Side-chain changes in an antibody Fv modelled against a phage tail lysozyme domain-containing protein

The target was a phage tail lysozyme domain-containing protein from an Alphaproteobacteria bacterium, possibly a single domain of it. The site spanned helices and adjoining loops, mixing aromatic side chains with many arginines.

Target sequence: MLPPYWHFEQHHIKAIVDTAYEESGFRPCVKSRDGSVGLWQWRGSRRVYLHWRANTPATTCVSAESQVRFMIDELLTRREASAFFAARDYHTARSIFVRGFEVRRADLIRRAGL

Starting Fv: VH: EVKLHQSGAELVNPGASVKISCKAPGYTFTDHYIEWVKQRPGHGLEWIGEIDIEDGNTNYNEKFKDKATFTADTSSNTAYMQLSSLTSDDSAVYYCAKGPHRYWGQGTTVTVSS VL: DIELTQSPSSMYASLGERVTITCKASQDVWYYFNWFQQKPGKSPKTLIYHASFLQDGVPSRFSGSGSGQDYSLIISSLEFEDMGIYYCLQHLDDDKTFGGGTKLELK

The predicted pose of the binder on its target:
């Protein structure tokens, strides 16, 4: 059963932050050639819902704060959420985060050793 | 209500090409994608791909990447799909959609004659 | 590819009956899930988007529920105009797929 509250340990935060660094160089307004935007490189339907949740025009960079909130909202809807928070070390947390969050990025998975 | 208007029915010869238009009556604030869907009896609905009208970025379903080509005219809010090297398998109704998949065009019937 | 198994493929129901149509995805699709109605000769009409949001102009007897891999469309009290074919769609990333459809007919 999931706990009534979620909190991040340092290895969870590091996994999330390192993924943002790998995806975007920690630049909230970056747009890649494939149309992916922001810290965790959303595109397609997920990009539309990022902007919708942030009440931000599709041509405008979503604030870093709103991107973090959206990332957390997505993480909490995943089936792997309990496994992510139960992970006891960085590598396990990073593996769960990357695979469930960035499925289309096979080169990122390979580079991260996952 | 958002309504998408598509070009009319096409009767074409095998091996020819056809170009279908889809006019959106203005952007959804958070979504600049136009998506394309194929429907024929016995094969259900198939997502062909999408185009971002503002910057021309495209994503194709791998099955259709050598069949369909998307373009757009940002000033008129019009997306185009060209289907090439037509065969009888390309006879179908083609829809555009937006939102994602919240608003649909009326459909364009393509009939490939022998 | 994410496959959708939509059930049932067809059904008969009486006016006023509660109707449930289900769709199961082969993997978690994070609420990126829509339901459509299509009548003969017409384009699809969106009923539900993002798993549970009612599209503007759709009667409140329609509702959607579900999470993860399992989603449902519910018609609380069937009306004559509800006859047609119903489809589900998952649209998580570029791997977008439709269910096979459910033909709903009056008993």

All structures and binding outcomes described here came from computation, and none was measured. Numbering is sequential along each chain shown. Binder residues are labelled heavy or light, and unlabelled residues belong to the target.

1. Predicted binding after heavy Y33L and light Y31R improved greatly over the starting design. In CDR-H1, leucine still lay against G44 and V48 but gave up the tyrosine's contact with R47 and its hydrogen bond to the G44 backbone. In CDR-L1, arginine met T77 as tyrosine had. These contacts did not explain the gain, and neither change could be credited alone. Both were carried forward.

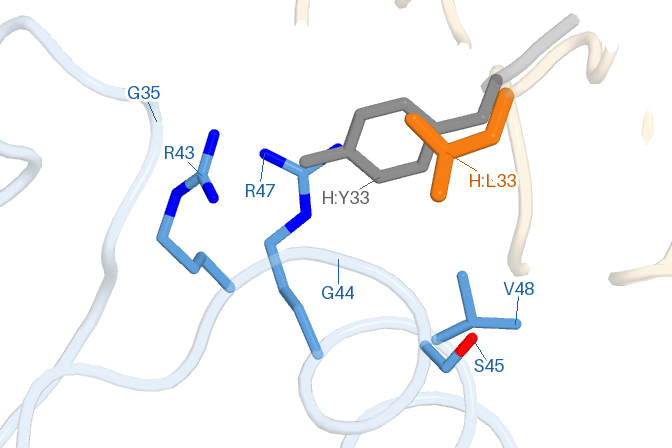
Heavy Y33L, with the old side chain in gray, the new in orange, and target residues including G44, R47 and V48 in blue. Here and below, any dashes link polar atoms that lie close in one sampled model; the text goes by what most predictions agree on, which may be fewer bonds.

2. Carrying heavy N57Q and light Y32G, the binder was expected to attach far less firmly than the best design so far. Heavy N57 had rested on D34, while light Y32 had covered S45, R46 and Y49 and hydrogen-bonded to E74. Glycine offers neither ring nor hydroxyl, a plausible cost, but the candidate could not be placed reliably on the target and was dropped.

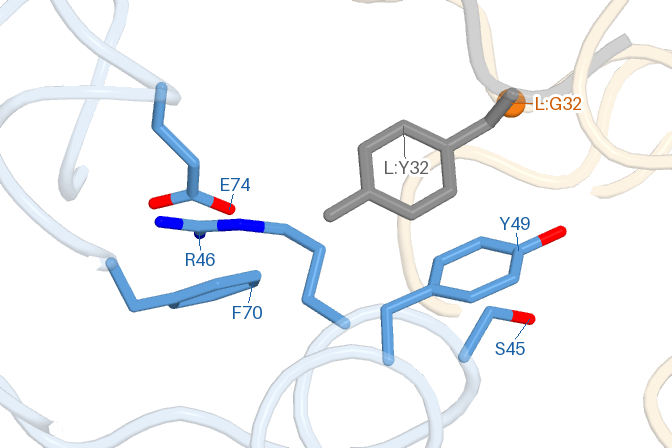
Light Y32G with target S45, R46, Y49 and E74.

3. Computation for light W30A and light Y32L gave much weaker binding. Tryptophan had touched E74, R78, G100 and F101, whereas alanine reached only R78. Leucine stayed against R46 and Y49 but lacked the hydrogen bond to E74, suggesting that hydrophobic bulk was an incomplete substitute for tyrosine. Despite a new salt bridge from light D28 to R78, the pair was not retained.

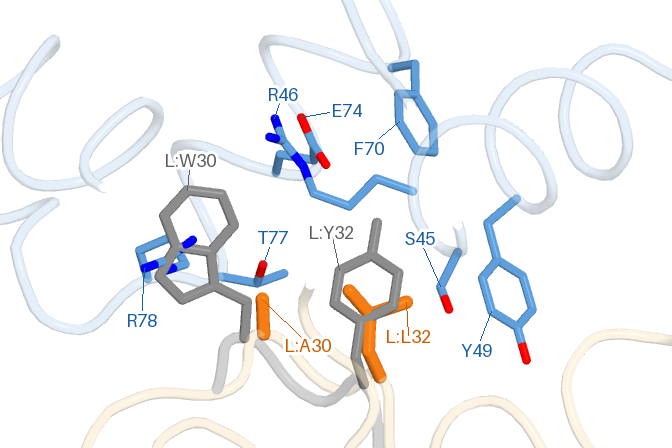
Light Y32L and light W30A with target R46, Y49, E74 and R78.

4. Modelled binding after light W30G and light H91N was reduced. Glycine only grazed T77 and R78, leaving the tryptophan's patch largely vacant. In CDR-L3, asparagine preserved the backbone hydrogen bond to S45 but lost the histidine's side-chain bond to that serine and its contact with Y49. Either change could have contributed, and neither was kept.

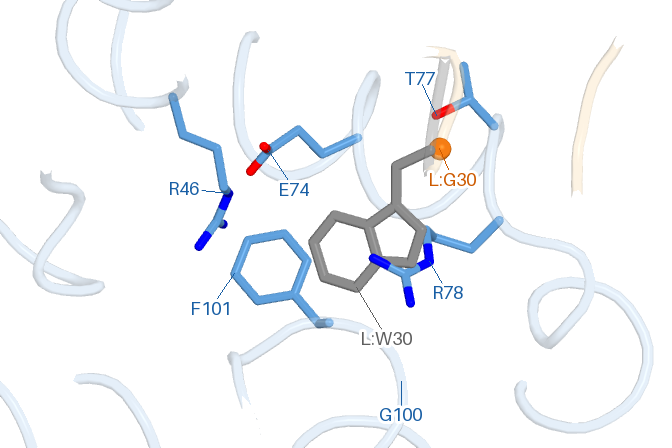
Light W30G with target E74, T77, R78, G100 and F101.

5. With light W30F and light L92Y, the binder was predicted to hold the target far less firmly. Light L92 had lain against R46, and light W30 against the patch around R78. A bulkier tyrosine might have crowded R46, but no dependable arrangement of the complex emerged to support that idea. The candidate was set aside.

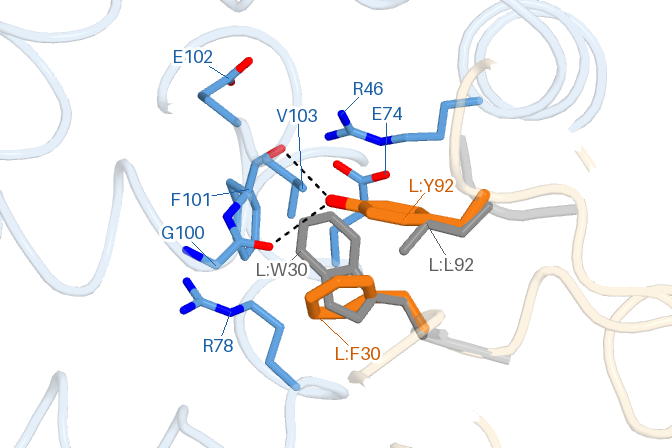
Light W30F and light L92Y with target R46, E74, R78 and F101.

6. Weaker binding was computed for heavy Y27I and light N34D. Heavy position 27 had no stable target contact with either side chain, and light position 34 merely brushed Y49 in both forms. The effect may have been indirect: heavy P100 and light Y32 left S45 and light F53 left W52, although light K96 gained a hydrogen bond to S45 and light Y49 met W52. Both changes were discarded.

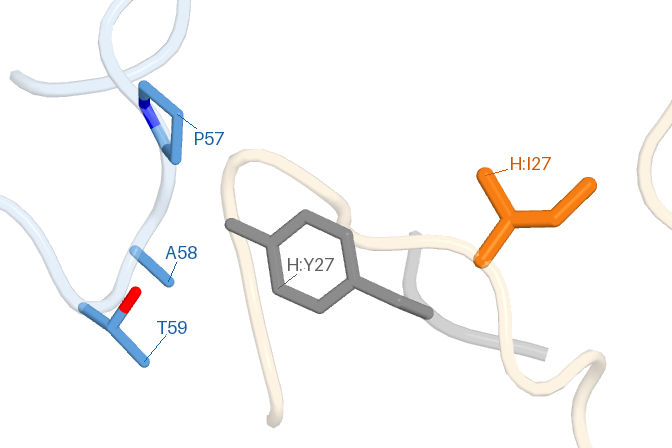
Heavy Y27I with target P57, A58 and T59.

7. Predicted binding after light Y32T and light D93G fell sharply. The Fv adopted a different pose, with threonine against F26 instead of the tyrosine's site at R46, Y49 and E74. Glycine made no lasting contact where aspartate had formed a salt bridge with R104. Losing these interactions together may have destabilized the original orientation, and the best design so far stood.

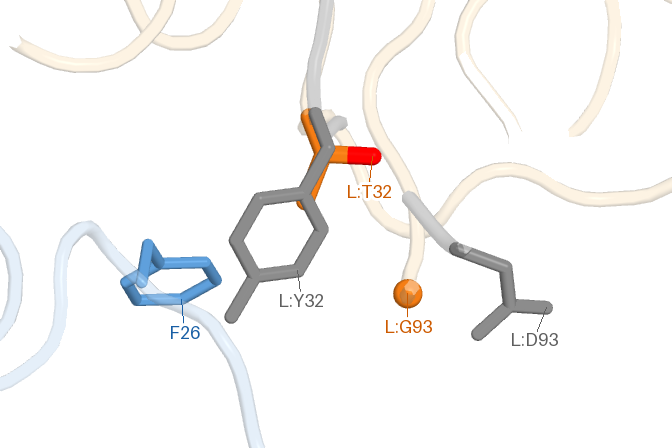
Light Y32T and light D93G with target F26, the old binder superimposed on the new pose.

8. Bearing heavy F29L and light W30Y, the binder was expected to attach much less firmly. Leucine retained the backbone-to-backbone hydrogen bond with A58 but not the phenylalanine's packing along N55, T56 and P57. Tyrosine stayed on R78 and hydrogen-bonded to E80, but missed E74, G100 and F101. Light L92 also left R46. Chemically conservative changes thus failed to conserve the contacts, and neither was adopted.

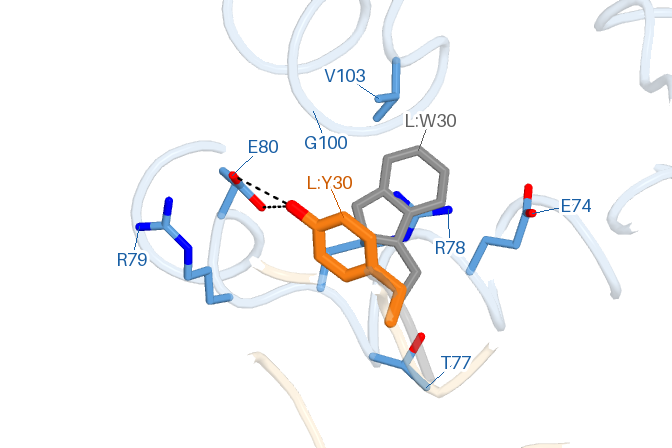
Light W30Y with target E74, R78, E80 and G100.

9. Computation for heavy D31G and heavy D52E indicated much weaker binding. Glycine gave up the contact with V48 and only skimmed A58. In CDR-H2, glutamate lost the aspartate's salt bridge with R47 despite having the same charge, which suggested that side-chain length mattered there. Heavy D55 paired with R47 instead, apparently without making up the loss. The candidate was dropped.

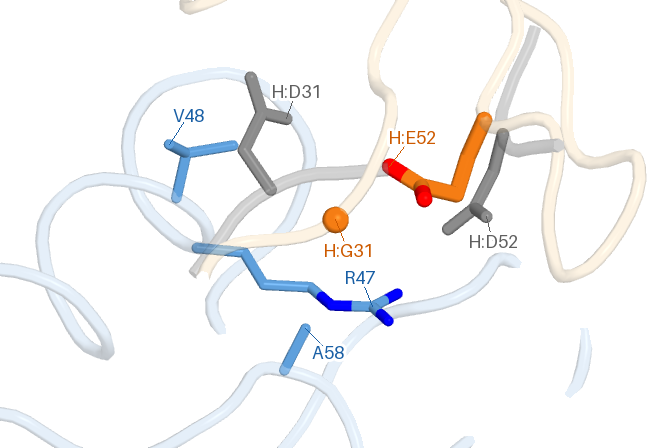
Heavy D31G and heavy D52E with target R47, V48 and A58.

10. Modelled binding after heavy P100L and light D94E was greatly reduced. In CDR-H3, leucine kept the proline's contacts with S45, V48 and Y49 and added W52, while glutamate maintained the salt bridge with R43. These contacts did not explain the decline. Nearby disturbance may have contributed, since light H91 switched its side-chain hydrogen bond from S45 to Y49. Neither change was kept.

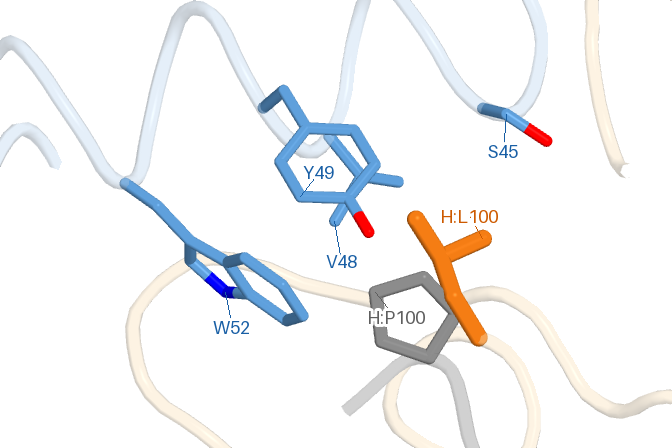
Heavy P100L with target S45, V48, Y49 and W52.

11. Carrying heavy H32N and light W30G, the binder was predicted to attach about as firmly as the best design so far. Asparagine met A58 as histidine had, while glycine left only a faint contact with R78. New salt bridges, from heavy D52 to K31 and light D28 to R78, may have offset the missing tryptophan. The changes were not carried forward.

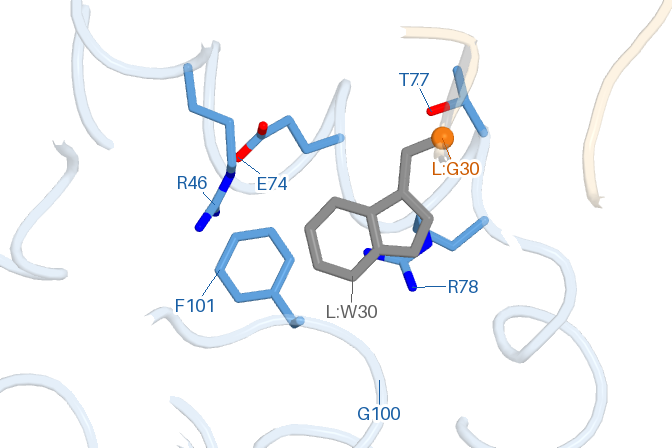
Light W30G with target E74, R78, G100 and F101.

12. Far weaker binding was computed for light Y32M and light D94Y. Methionine lacks the hydroxyl with which light Y32 had bonded to E74, and tyrosine lacks the charge that had paired light D94 with R43. Those losses were a plausible cause, although the modelled complex was too uncertain to assign new contacts. The pair was discarded.

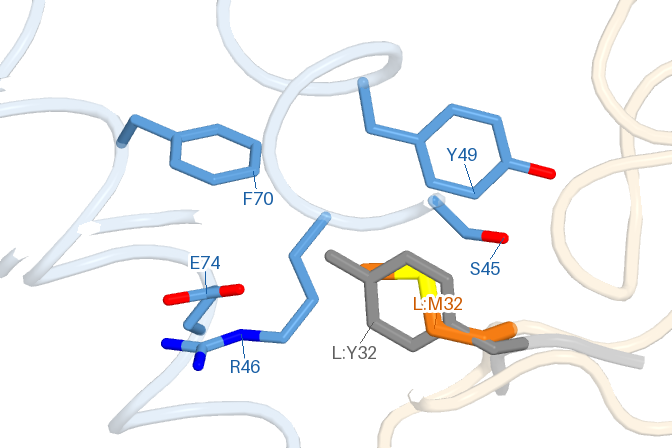
Light Y32M with target S45, R46, Y49 and E74.

13. Predicted binding after light F53Y and light H91D improved. In CDR-L2, tyrosine lay against W52 as phenylalanine had. Aspartate kept a side-chain hydrogen bond to S45, though not the histidine's backbone bond or its contact with Y49. Framework residue light Y49 came to rest on target Y49 and W52. A carboxylate may have suited the serine hydroxyl and the basic surroundings, but its effect was not isolated. Both changes entered the best design so far.

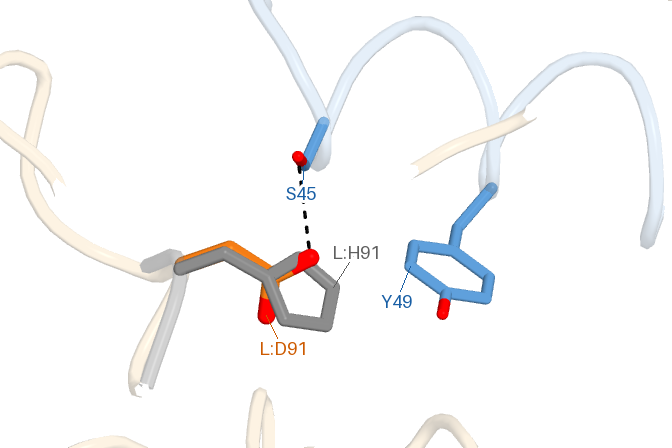
Light H91D with target S45 and Y49.

14. With heavy D31S and heavy H32N, the binder was expected to attach about as firmly as that updated design. Serine maintained the contact with V48, suggesting that it needed no charge. Asparagine only skirted A58 and T59 where histidine had sat against A58, while heavy N57 engaged D34 and the R33 backbone. Neither change was adopted.

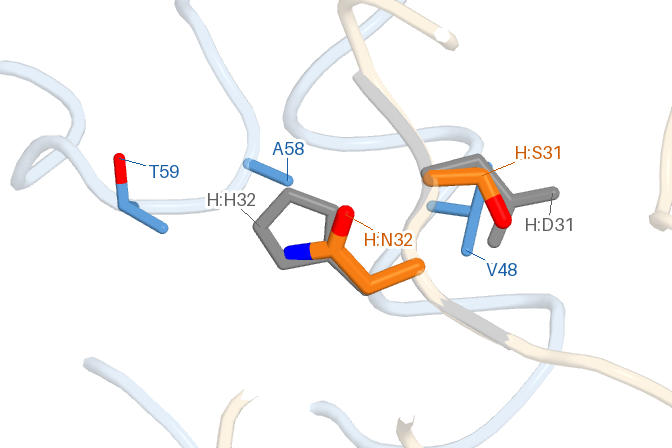
Heavy H32N and heavy D31S with target V48, A58 and T59.

15. Computation for heavy Y27K and light K96W showed essentially unaltered binding. Heavy position 27 again made no persistent target contact. Tryptophan scarcely reached S45, to which lysine had hydrogen-bonded, so that bond appeared dispensable in this setting. The best design so far was retained.

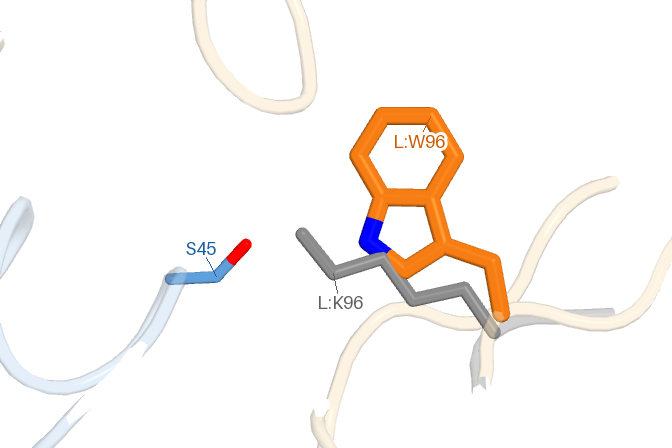
Light K96W with target S45.

16. Modelled binding after heavy D52Y and heavy D55H dropped steeply. The aspartates had formed salt bridges with R47 and K31, respectively. Their replacements still touched those residues, and tyrosine hydrogen-bonded to the G44 backbone, but this was probably a poor exchange for charge pairing. Heavy F29 also lost its backbone bond to A58, and heavy T30 left H51 and W52. The candidate was set aside.

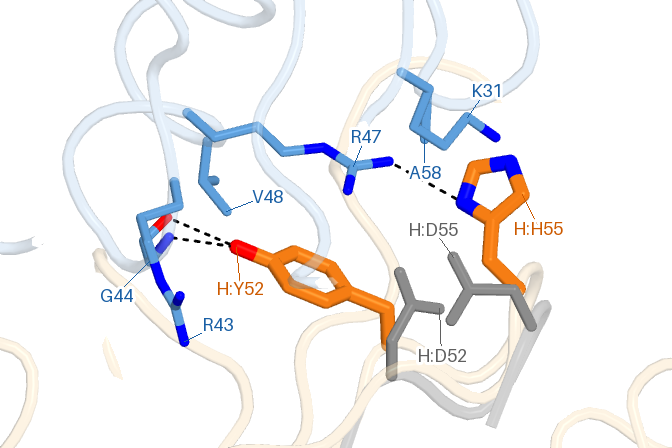
Heavy D52Y and heavy D55H with target K31, G44 and R47.

17. Bearing heavy F29T and light D93L, the binder was predicted to attach with about equal firmness. Threonine lost the phenylalanine's hold on the loop from N55 to A58, and leucine traded marginal contacts with V103 and R104 for an equally faint one with D107. A new salt bridge between light D95 and R111 may have compensated. The changes were not kept.

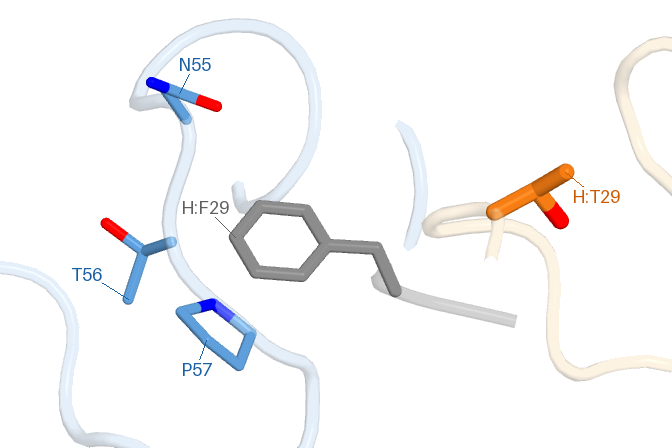
Heavy F29T with target N55, T56 and P57.

18. Much weaker binding was computed for heavy P100K and light Y32G. Proline had fitted against S45, V48 and Y49, and tyrosine against R46, Y49 and E74. Removing that ring while adding a positive charge near an arginine-rich surface was probably unfavorable, though no reliable bound structure was obtained. Neither change was retained.

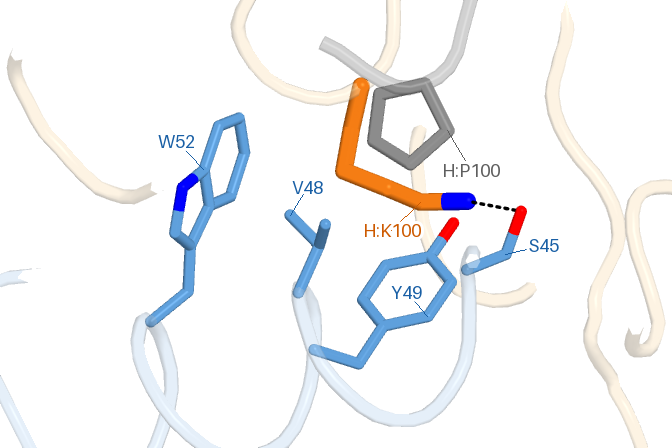
Heavy P100K with target S45, V48, Y49 and W52.

The best design overall was candidate 13, which combined heavy Y33L with light Y31R, light F53Y and light H91D. It was predicted to bind far better than the starting Fv, and its interface was modelled with confidence.

Final Fv: VH: EVKLHQSGAELVNPGASVKISCKAPGYTFTDHLIEWVKQRPGHGLEWIGEIDIEDGNTNYNEKFKDKATFTADTSSNTAYMQLSSLTSDDSAVYYCAKGPHRYWGQGTTVTVSS VL: DIELTQSPSSMYASLGERVTITCKASQDVWRYFNWFQQKPGKSPKTLIYHASYLQDGVPSRFSGSGSGQDYSLIISSLEFEDMGIYYCLQDLDDDKTFGGGTKLELK

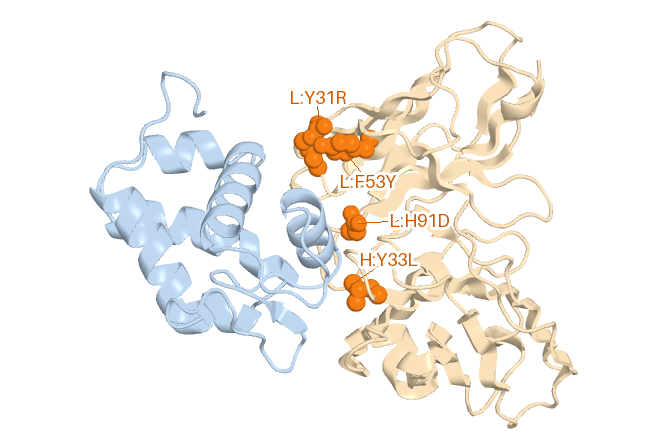
The whole final complex, with the target in pale blue, the binder in pale orange and side chains that differ from the start as orange spheres.

The predictions favored a binder that fitted closely along the target helix from S45 to W52 and met the neighboring basic residues with acids. Tyrosine at light 32, against R46 and Y49 and hydrogen-bonded to E74, had the most consistent support: every candidate replacing it fared far worse, although each carried a second change. Paired changes also pointed to proline at heavy 100 and to aspartates at heavy 52, heavy 55 and light 94, facing R47, K31 and R43. The predicted gains came from leucine at heavy 33 together with arginine at light 31, and from tyrosine at light 53 together with aspartate at light 91.

Tryptophan at light 30 and phenylalanine at heavy 29 made broad contacts, and the tryptophan was usually costly to replace, yet each was removed once without a clear predicted penalty. Heavy 32 and light 96 tolerated the replacements tried. The predictions argued against removing the tyrosine at light 32, placing larger side chains at heavy 100, or giving up the CDR-H2 salt bridges, and even candidates that exchanged an interface aspartate for glutamate fared poorly.